# Side-chain swaps in an antibody Fv against an Ahrensia response regulator

A helical methionine, flanked by leucine and alanine on one side and basic residues on the other, marked the site where an antibody Fv was modelled against a response regulator from Ahrensia. All structures and outcomes here were computed rather than measured.

Target sequence: MVLDASSVIRKVAKRILTSEDMVVVEAKNSAEAISMASAQMPDYIIVDAGMNEGQSEDLIRQLRALDRKKDAKIICCMTQVDLASMMRAKRAGADEFLLKPFDRKQLMSQFRTIRKAA

Starting Fv: VH: QVQLQESGPGLVKPSETLSLTCTVSGGSISSSNTHLGWIRQPPGKGLEWIGSIILSAGPNYNPSLKSRVTISVDTSKNQFSLKMNSMTAADTAVYYCARLDSYRDPENGPYSSTYIAYWGQGTLVTVSS VL: QSALTQPPSVSGAPGQRVAISCTGSSANIAIHPYYHWYQQLPRTAPKLLIYGGNQRPSGVPDRFSGSQSGTSASLVITGLQPEDEADYFCQSLDLRTLLAVFGTGTKVTVL

Computed backbone of the complex, before any changes:
């Protein structure tokens, strides 16, 4: 799942991930993300840290609460390094962090378990 | 001028709990962005990060120690503390408290980094029967 | 790798130049991490020597300089003096885990 208000960011992320044979779902707001995760929990969630006017902590906490098996990797995407905000997001359930703008190499470094067809 | 001083027992028995206090002078620790930490150094060895706390964000611990470490802050006394359970001989070290600060390069705006601006003087903790 | 790699020791005569390397691994992929350096004189607490890769705090002589590129950093001491005999540690931050990581330490010996 790619959750960002920007269609440009979602399309860039989707293009990269699809080229690595991943199935990508997009969400443009927190309500869509919660609805989709309630129906079927993704293996990976990329969450924009700027969602809800920078109040992404509550969203991350809600997504983690829907993850019954605790298997989903939540990647918090942000425009700058802010250690206090990142620590709060990690406490809420974020696993890793990704800085915008990102290239293919930076995005794919978040998916350590991605298996390429030999 | 900010100064940090550790206090606590220098000798702890195996399986017991270490409790150290760091007293900060020359500056308040009550700001929400205050960043404090604990570091240890076994005799003749390198530095090991134990953990830190940002008041607005809470603690962040070294995963190898996380199950037995607690960092807490008492802003009214301008102090913060380290509690470490189940001490063993491998935990014998000099323990340092620290105050961290952040650097942001004006030419590299999205990136900041955190460094140890002030170190305590260190207190040797020996774990012995 | 959870530690930054430094040479165990370097040595030089008074007045000479010494350099200390600090190398991170690919497992410490951080977005342009800044490296910091600490000096630890014998039987004393460490103190800040260089922060932000190349910034000297007040009171640090200009014979100490730092530089960094990618996942590597270097501390350079020019005009080496007897009082520079100490242990030197680099430090960075792993942005994925939010943990500080220290270098393995380098002992500088003045011959």
């Amino acid at each position: 799942m790619v959750l960002d208000a920007s269609s440009v960011i979602r399309k860039v992320a989707k293009r990269i991930l699809t080229s690595e044979d991943m199935v990508v779902v997009e969400a443009k707001n927190s309500a869509e993300a919660i609805s989709m995760a309630s129906a079927q929990m993704p293996d990976y969630i990329i969450v924009d840290a700027g969602m809800n006017e920078g109040q992404s902590e509550d969203l991350i906490r809600q997504l983690r609460a829907l993850d019954r098996k605790k298997d989903a990797k939540i990647i918090c995407c942000m425009t700058q390094v802010d250690l206090a905000s990142m620590m709060r997001a990690k406490r809420a359930g974020a696993d890793e962090f990704l800085l915008k703008p990102f290239d293919r190499k930076q995005l794919m470094s978040q998916f350590r378990t991605i298996r390429k067809a030999a | 001028q900010v100064q940090l001083q550790e206090s606590g027992p220098g000798l702890v028995k195996p399986s017991e709990t270490l409790s150290l206090t760091c007293t900060v002078s020359g500056g308040s620790i009550s700001s929400s962005n205050t960043h404090l930490g604990w570091i240890r150094q076994p005799p003749g060895k390198g530095l090991e990060w134990i953990g830190s706390i940002i008041l607005s964000a809470g603690p962040n611990y070294n995963p190898s120690l996380k199950s037995r470490v607690t960092i807490s802050v008492d802003t009214s006394k301008n102090q913060f503390s380290l509690k470490m359970n189940s001490m063993t001989a491998a935990d014998t070290a000099v323990y340092y408290c620290a105050r961290l600060d952040s650097y942001r390069d004006p030419e590299n705006g999205p990136y900041s980094s955190t460094y140890i601006a002030y170190w305590g003087q260190g207190t040797l903790v020996t774990v012995s029967s | 790798q959870s530690a930054l790699t430094q040479p165990p020791s370097v040595s030089g005569a008074p007045g000479q130049r010494v350099a200390i390397s600090c190398t991170g691994s690919s497992a410490n992929i951080a977005i342009h991490p800044y490296y910091h350096w600490y000096q630890q004189l014998p039987r004393t607490a460490p103190k800040l020597l260089i922060y932000g890769g190349n910034q000297r705090p007040s009171g640090v002589p200009d014979r100490f300089s730092g530089s960094q590129s990618g996942t590597s950093a270097s501390l350079v001491i020019t005009g080496l003096q007897p009082e520079d005999e100490a242990d030197y540690f680099c430090q960075s931050l792993d942005l994925r885990t939010l943990l500080a990581v220290f270098g393995t330490g380098t002992k500088v010996t003045v011959l």

Numbering runs sequentially along each chain. Each round made several swaps in the best design so far, called the reference, so no outcome isolated a single swap.

## CDR-H2 and CDR-L3 at the target helix

Round 1 combined heavy-chain Ala57Ile and Gly58Pro with light-chain Leu98Tyr. In simulations, the variant was predicted to bind far less favorably than the reference. Heavy-chain Ala57 had rested against target Ala84 and Met87, and light-chain Leu98 against target Leu83, Met86, Met87, Lys90 and Phe97. Larger side chains may have crowded this surface, but the variant could not be placed reliably.

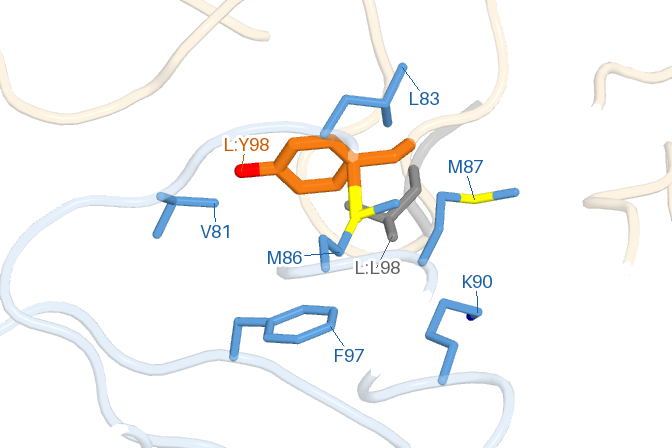
Light-chain Leu98Tyr near target Met86, Met87 and Phe97, with the old side chain gray, the new one orange and target residues blue. These views use one predicted model apiece and draw its polar contacts as dashes; the text follows the consensus of the predictions, so the two can differ.

Round 2 introduced heavy-chain Ile54Glu, Ser56Gln, Ala57Phe and Arg104Lys. The prediction classed this set as affinity-lowering. Heavy-chain Ile54 had covered target Leu83, Ala84 and Met87, a nonpolar patch probably ill suited to a carboxylate. No dependable model emerged to test that reading.

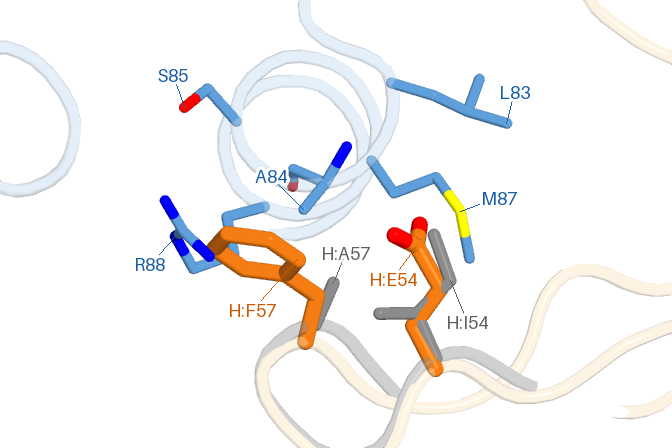
Heavy-chain Ala57Phe and Ile54Glu, superimposed on the earlier pose, near target Leu83, Ala84 and Met87.

Round 3 made heavy-chain Tyr111Leu and light-chain His32Arg and Leu98Ile. Given these swaps, the Fv was expected to bind better, and it became the reference. Light-chain Ile98 kept the leucine's partners except target Leu83, while heavy-chain Leu111 retained target Leu99 but released Val81. Hydrogen bonds formed from heavy-chain Asn60 to target Lys90 and from the light-chain Ala30 backbone to target Gln106, while others to target Arg91 and Val81 disappeared. Light-chain Arg32 made no lasting contact, and the source of the gain remained unclear.

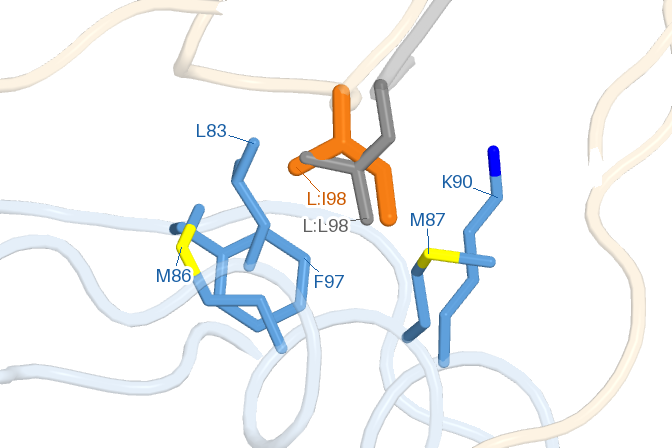
Light-chain Leu98Ile beside target Met86, Met87, Lys90 and Phe97.

## CDR-H3 and neighbouring loops

Round 4 combined heavy-chain Ser102Arg, Glu107Arg and Ser112Asp with light-chain Ile31Leu. Benchmarked against the reference, it ranked lower for predicted binding. Neither arginine found a stable partner, and heavy-chain Asp112 only grazed target Val81, where serine had packed. Light-chain Leu31 reached target Leu99, but the hydrogen bond to target Gln106 was lost.

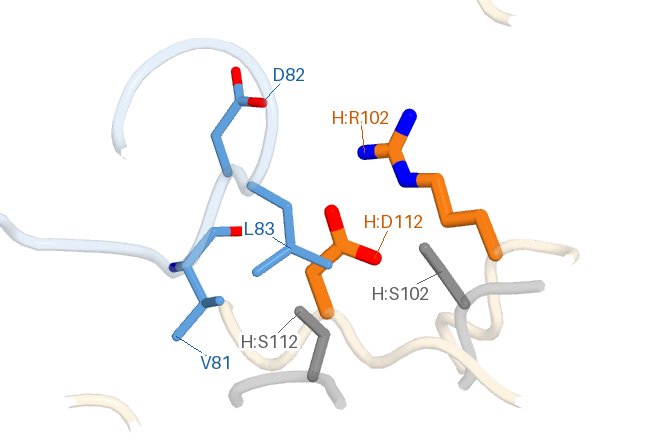
Heavy-chain Ser112Asp and Ser102Arg near target Val81, Asp82 and Leu83.

Round 5 made heavy-chain Ala57Asp and Arg104Tyr with light-chain Leu99Ile. Modelled binding was far less favorable, and no trustworthy pose resulted. Heavy-chain Ala57 had contacted target Ala84, and heavy-chain Arg104 had hydrogen-bonded to the target Val81 backbone. Burying a charge or removing that donor could each have contributed.

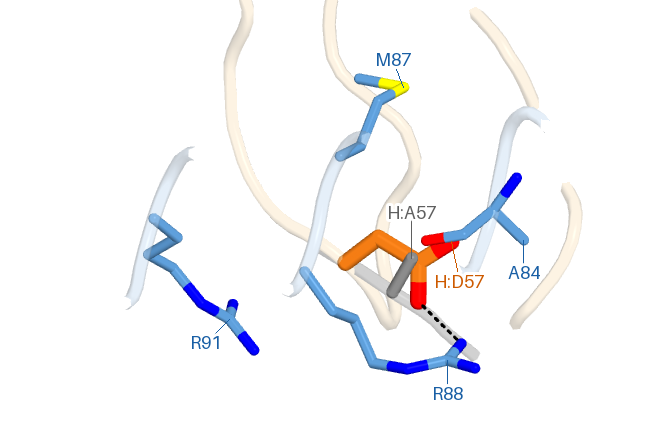
Heavy-chain Ala57Asp near target Ala84, Met87, Arg88 and Arg91.

Round 6 introduced heavy-chain Pro110Arg and Thr114Asp with light-chain Pro33Val and Ala100Gln. The set was predicted to be affinity-enhancing and was carried forward. Heavy-chain Arg110 preserved the proline's contacts with target Gln80 and Val81 and added hydrogen bonds to the target backbone at Thr79 and Lys100. Heavy-chain Asp114 settled against target Leu83, whereas the new light-chain residues made little contact. Light-chain Arg32 now engaged target Leu99 and the Pro101 backbone, suggesting that long hydrogen-bond donors suited the carbonyls of these target loops.

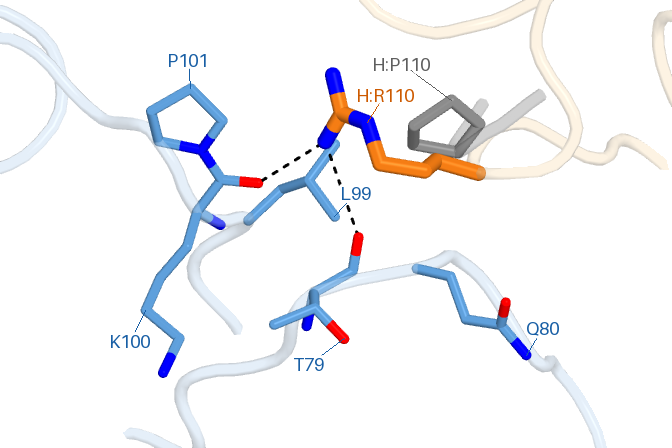
Heavy-chain Pro110Arg beside target Thr79, Gln80 and Lys100.

Round 7 combined heavy-chain Gly58Ile, Arg104Met and Arg110Met with light-chain Arg32Trp. With these swaps, the Fv was expected to bind far worse. The replaced arginines had hydrogen-bonded to the target backbone at Thr79, Val81 and Leu99 through Pro101. Their side-chain bonds all vanished, which plausibly outweighed new packing between heavy-chain Ile58 and target Arg91.

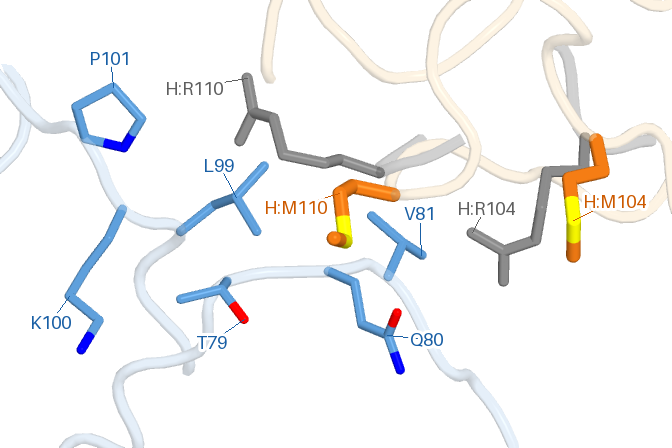
Heavy-chain Arg110Met and Arg104Met near target Thr79, Val81 and Lys100.

## The charged rim

Round 8 made heavy-chain Ala57Glu and Pro59Asp with light-chain Arg96Lys. It ranked below the reference for predicted binding. Heavy-chain Glu57 formed salt bridges with target Arg88 and Arg91, as did light-chain Lys96 with target Glu96. However, heavy-chain positions 54, 59 and 60 lost packing on target Ala84, Arg91 and Met87, respectively, and the lysine let go of target Gln110. Charge pairing apparently did not repay the looser fit.

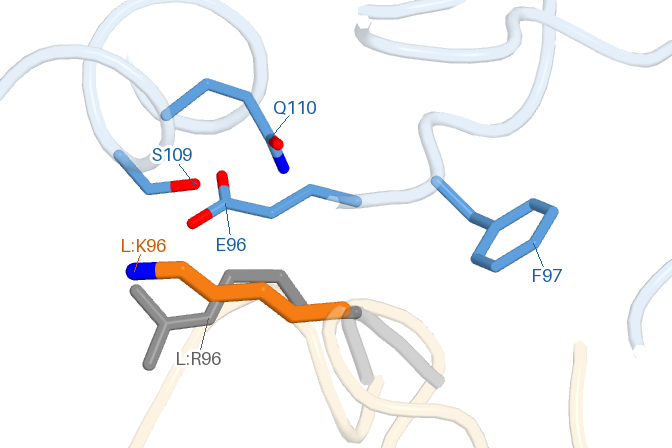
Light-chain Arg96Lys beside target Glu96, Phe97 and Gln110.

Round 9 introduced heavy-chain Ser56Thr, Gly58Arg and Arg110Ser. In simulations, it was predicted to bind less favorably than the reference. Heavy-chain Thr56 added a hydrogen bond to target Arg88, but heavy-chain Arg58 brought a probably repulsive charge near target Arg91. The short heavy-chain Ser110 kept only the backbone bond to target Val81.

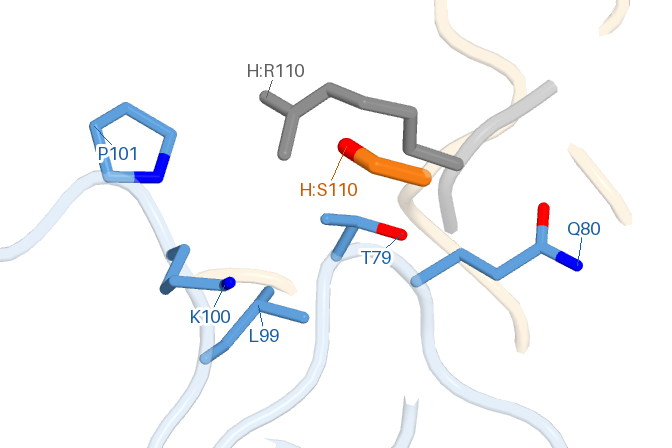
Heavy-chain Arg110Ser near target Thr79, Gln80 and Lys100.

## Around target Val81 and Leu99

Round 10 combined heavy-chain Ser112Asp with light-chain Ile31Leu, Tyr34Ser and Leu95Thr. Computation classed it as affinity-enhancing, and it became the reference. In the light chain, Leu31 gained target Leu99, Val33 gained target Val81, and Arg32 bonded to the target Lys100 backbone. Light-chain Thr95 kept target Leu99 but released Met78 and Val81, and heavy-chain Ser56, Arg104 and Arg110 lost hydrogen bonds. Neither heavy-chain Asp112 nor light-chain Ser34 held a contact. This mixed exchange did not clearly explain the gain. The aspartate and leucine swaps had also appeared in round 4, so the accompanying changes evidently mattered.

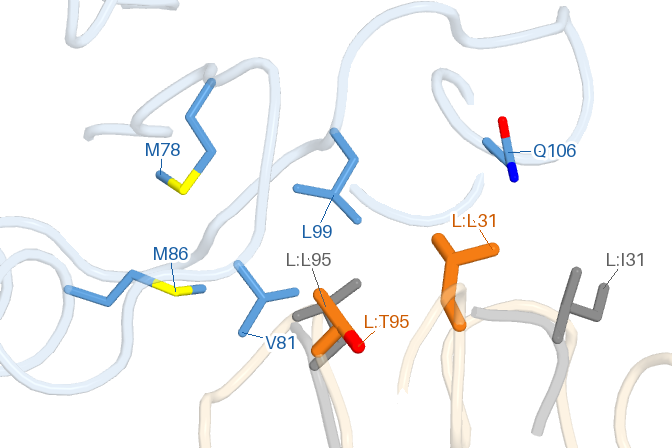
Light-chain Leu95Thr and Ile31Leu near target Met78, Val81 and Leu99.

Round 11 made heavy-chain Ser56Trp and Leu111Trp with light-chain Gln100Tyr. So altered, the Fv was expected to bind worse. Heavy-chain Trp56 gained contact with target Ala84 and Arg88, while the other aromatics merely brushed target Val81 and Leu83. The contacts left the decline unexplained.

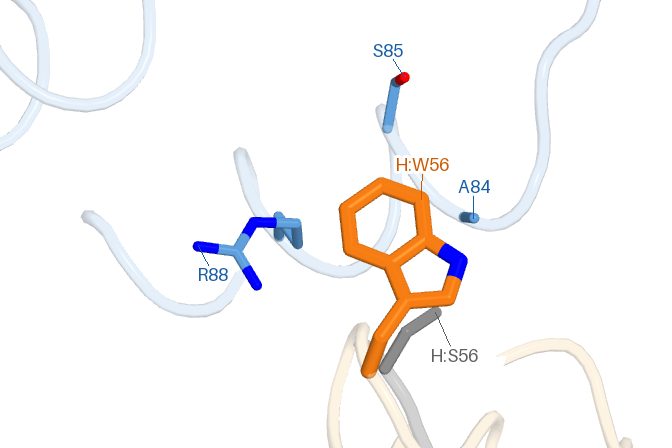
Heavy-chain Ser56Trp beside target Ala84, Ser85 and Arg88.

## The target helix and adjoining strand

Round 12 introduced heavy-chain Ile54Leu and Gly58Asp with light-chain Leu31Ala and Thr95Asn. Its predicted binding ranked far below the reference, and its placement was uncertain. Both light-chain positions had contacted target Leu99, and heavy-chain Ile54 the helix, so separate nonpolar patches may have been disturbed together.

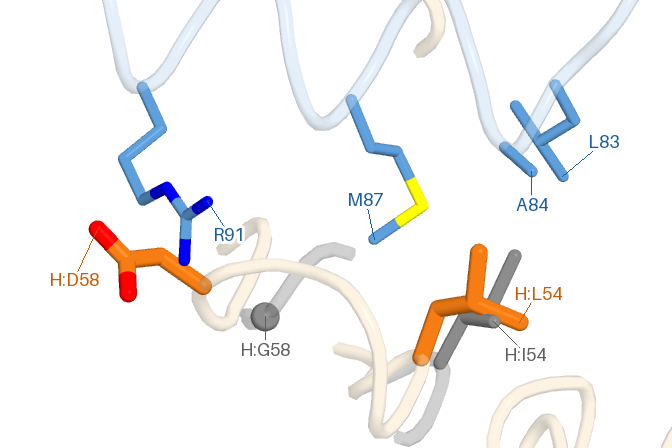
Heavy-chain Ile54Leu and Gly58Asp near target Leu83, Met87 and Arg91.

Round 13 combined heavy-chain Ile54Thr, Ser56His and Gly58Pro with light-chain Arg96Asn. Modelled binding was far less favorable, again without a reliable pose. Light-chain Arg96 had formed a salt bridge with target Glu96, which neutral asparagine could not reproduce. Proline may also have distorted CDR-H2.

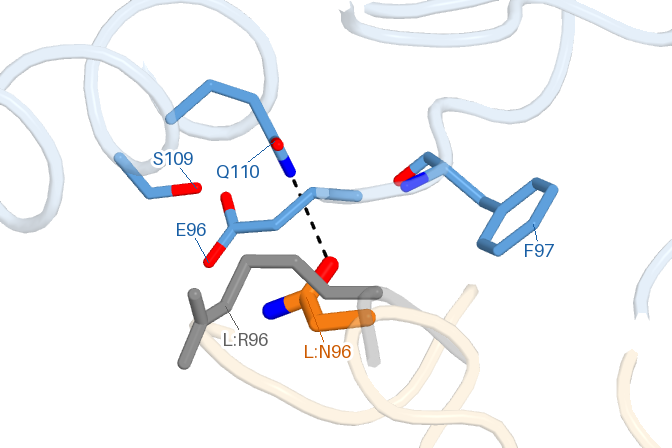
Light-chain Arg96Asn near target Glu96, Phe97 and Gln110.

Round 14 made heavy-chain Ser52Thr, Ile53Ala and Gly58Ile with light-chain Ile98Pro. The set was predicted to be strongly affinity-lowering. The swapped heavy-chain positions had scant contact before or after, although heavy-chain Ala57 lost target Ala84. Light-chain Pro98 no longer reached target Met87 and Lys90, probably loosening the hold on the helix.

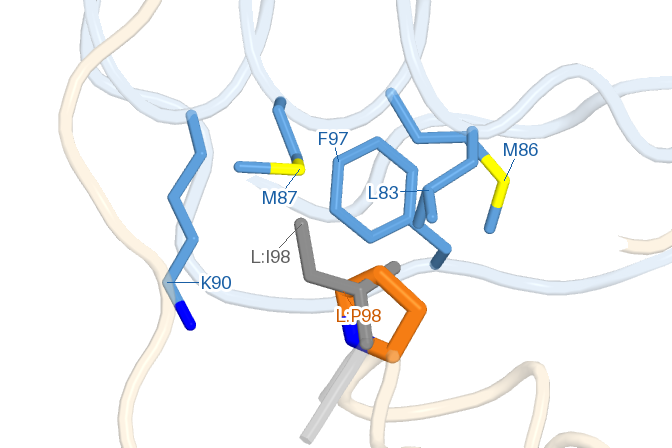
Light-chain Ile98Pro beside target Met86, Met87, Lys90 and Phe97.

## The interface as a whole

The round 10 design, carrying the swaps of rounds 3, 6 and 10, was best overall. Its predicted binding ranked far above the start, with moderate confidence in the modelled interface.

Final Fv: VH: QVQLQESGPGLVKPSETLSLTCTVSGGSISSSNTHLGWIRQPPGKGLEWIGSIILSAGPNYNPSLKSRVTISVDTSKNQFSLKMNSMTAADTAVYYCARLDSYRDPENGRLDSDYIAYWGQGTLVTVSS VL: QSALTQPPSVSGAPGQRVAISCTGSSANIALRVSYHWYQQLPRTAPKLLIYGGNQRPSGVPDRFSGSQSGTSASLVITGLQPEDEADYFCQSLDTRTILQVFGTGTKVTVL

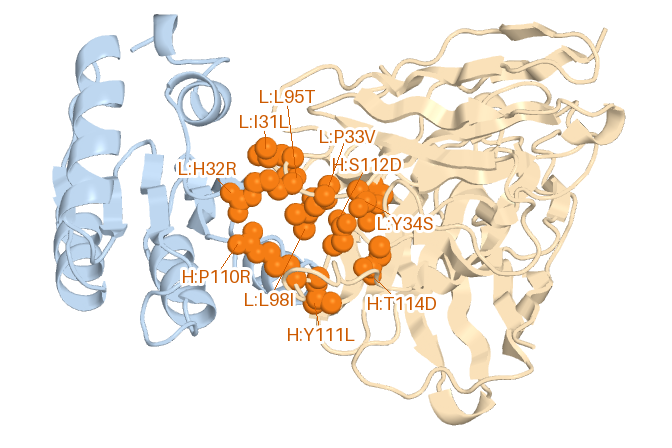
The final complex, with the target pale blue, the binder pale orange and side chains differing from the start as orange spheres.

The predictions favored aliphatic side chains on the target helix around Met87, supplied by heavy-chain Ile54 and Ala57 and light-chain Leu93 and Ile98. Heavy-chain Pro59 and Asn60 met target Arg91 and Lys90 at its edge. Light-chain Leu31, Val33 and Thr95 covered target Leu99 and Val81. Arginine was favored at light-chain 96, opposite target Glu96, and near the target's loop backbone at light-chain 32 and heavy-chain 104 and 110, although the heavy-chain pair was not among the final design's main contacts.

The predictions disfavored every variant that replaced heavy-chain Ile54, Ser56, Ala57 or Gly58, removed those arginines, or put tyrosine or proline at light-chain 98. These trends came from grouped swaps, but they pointed to preserving a compact CDR-H2 and close nonpolar packing ahead of adding bulk or salt bridges.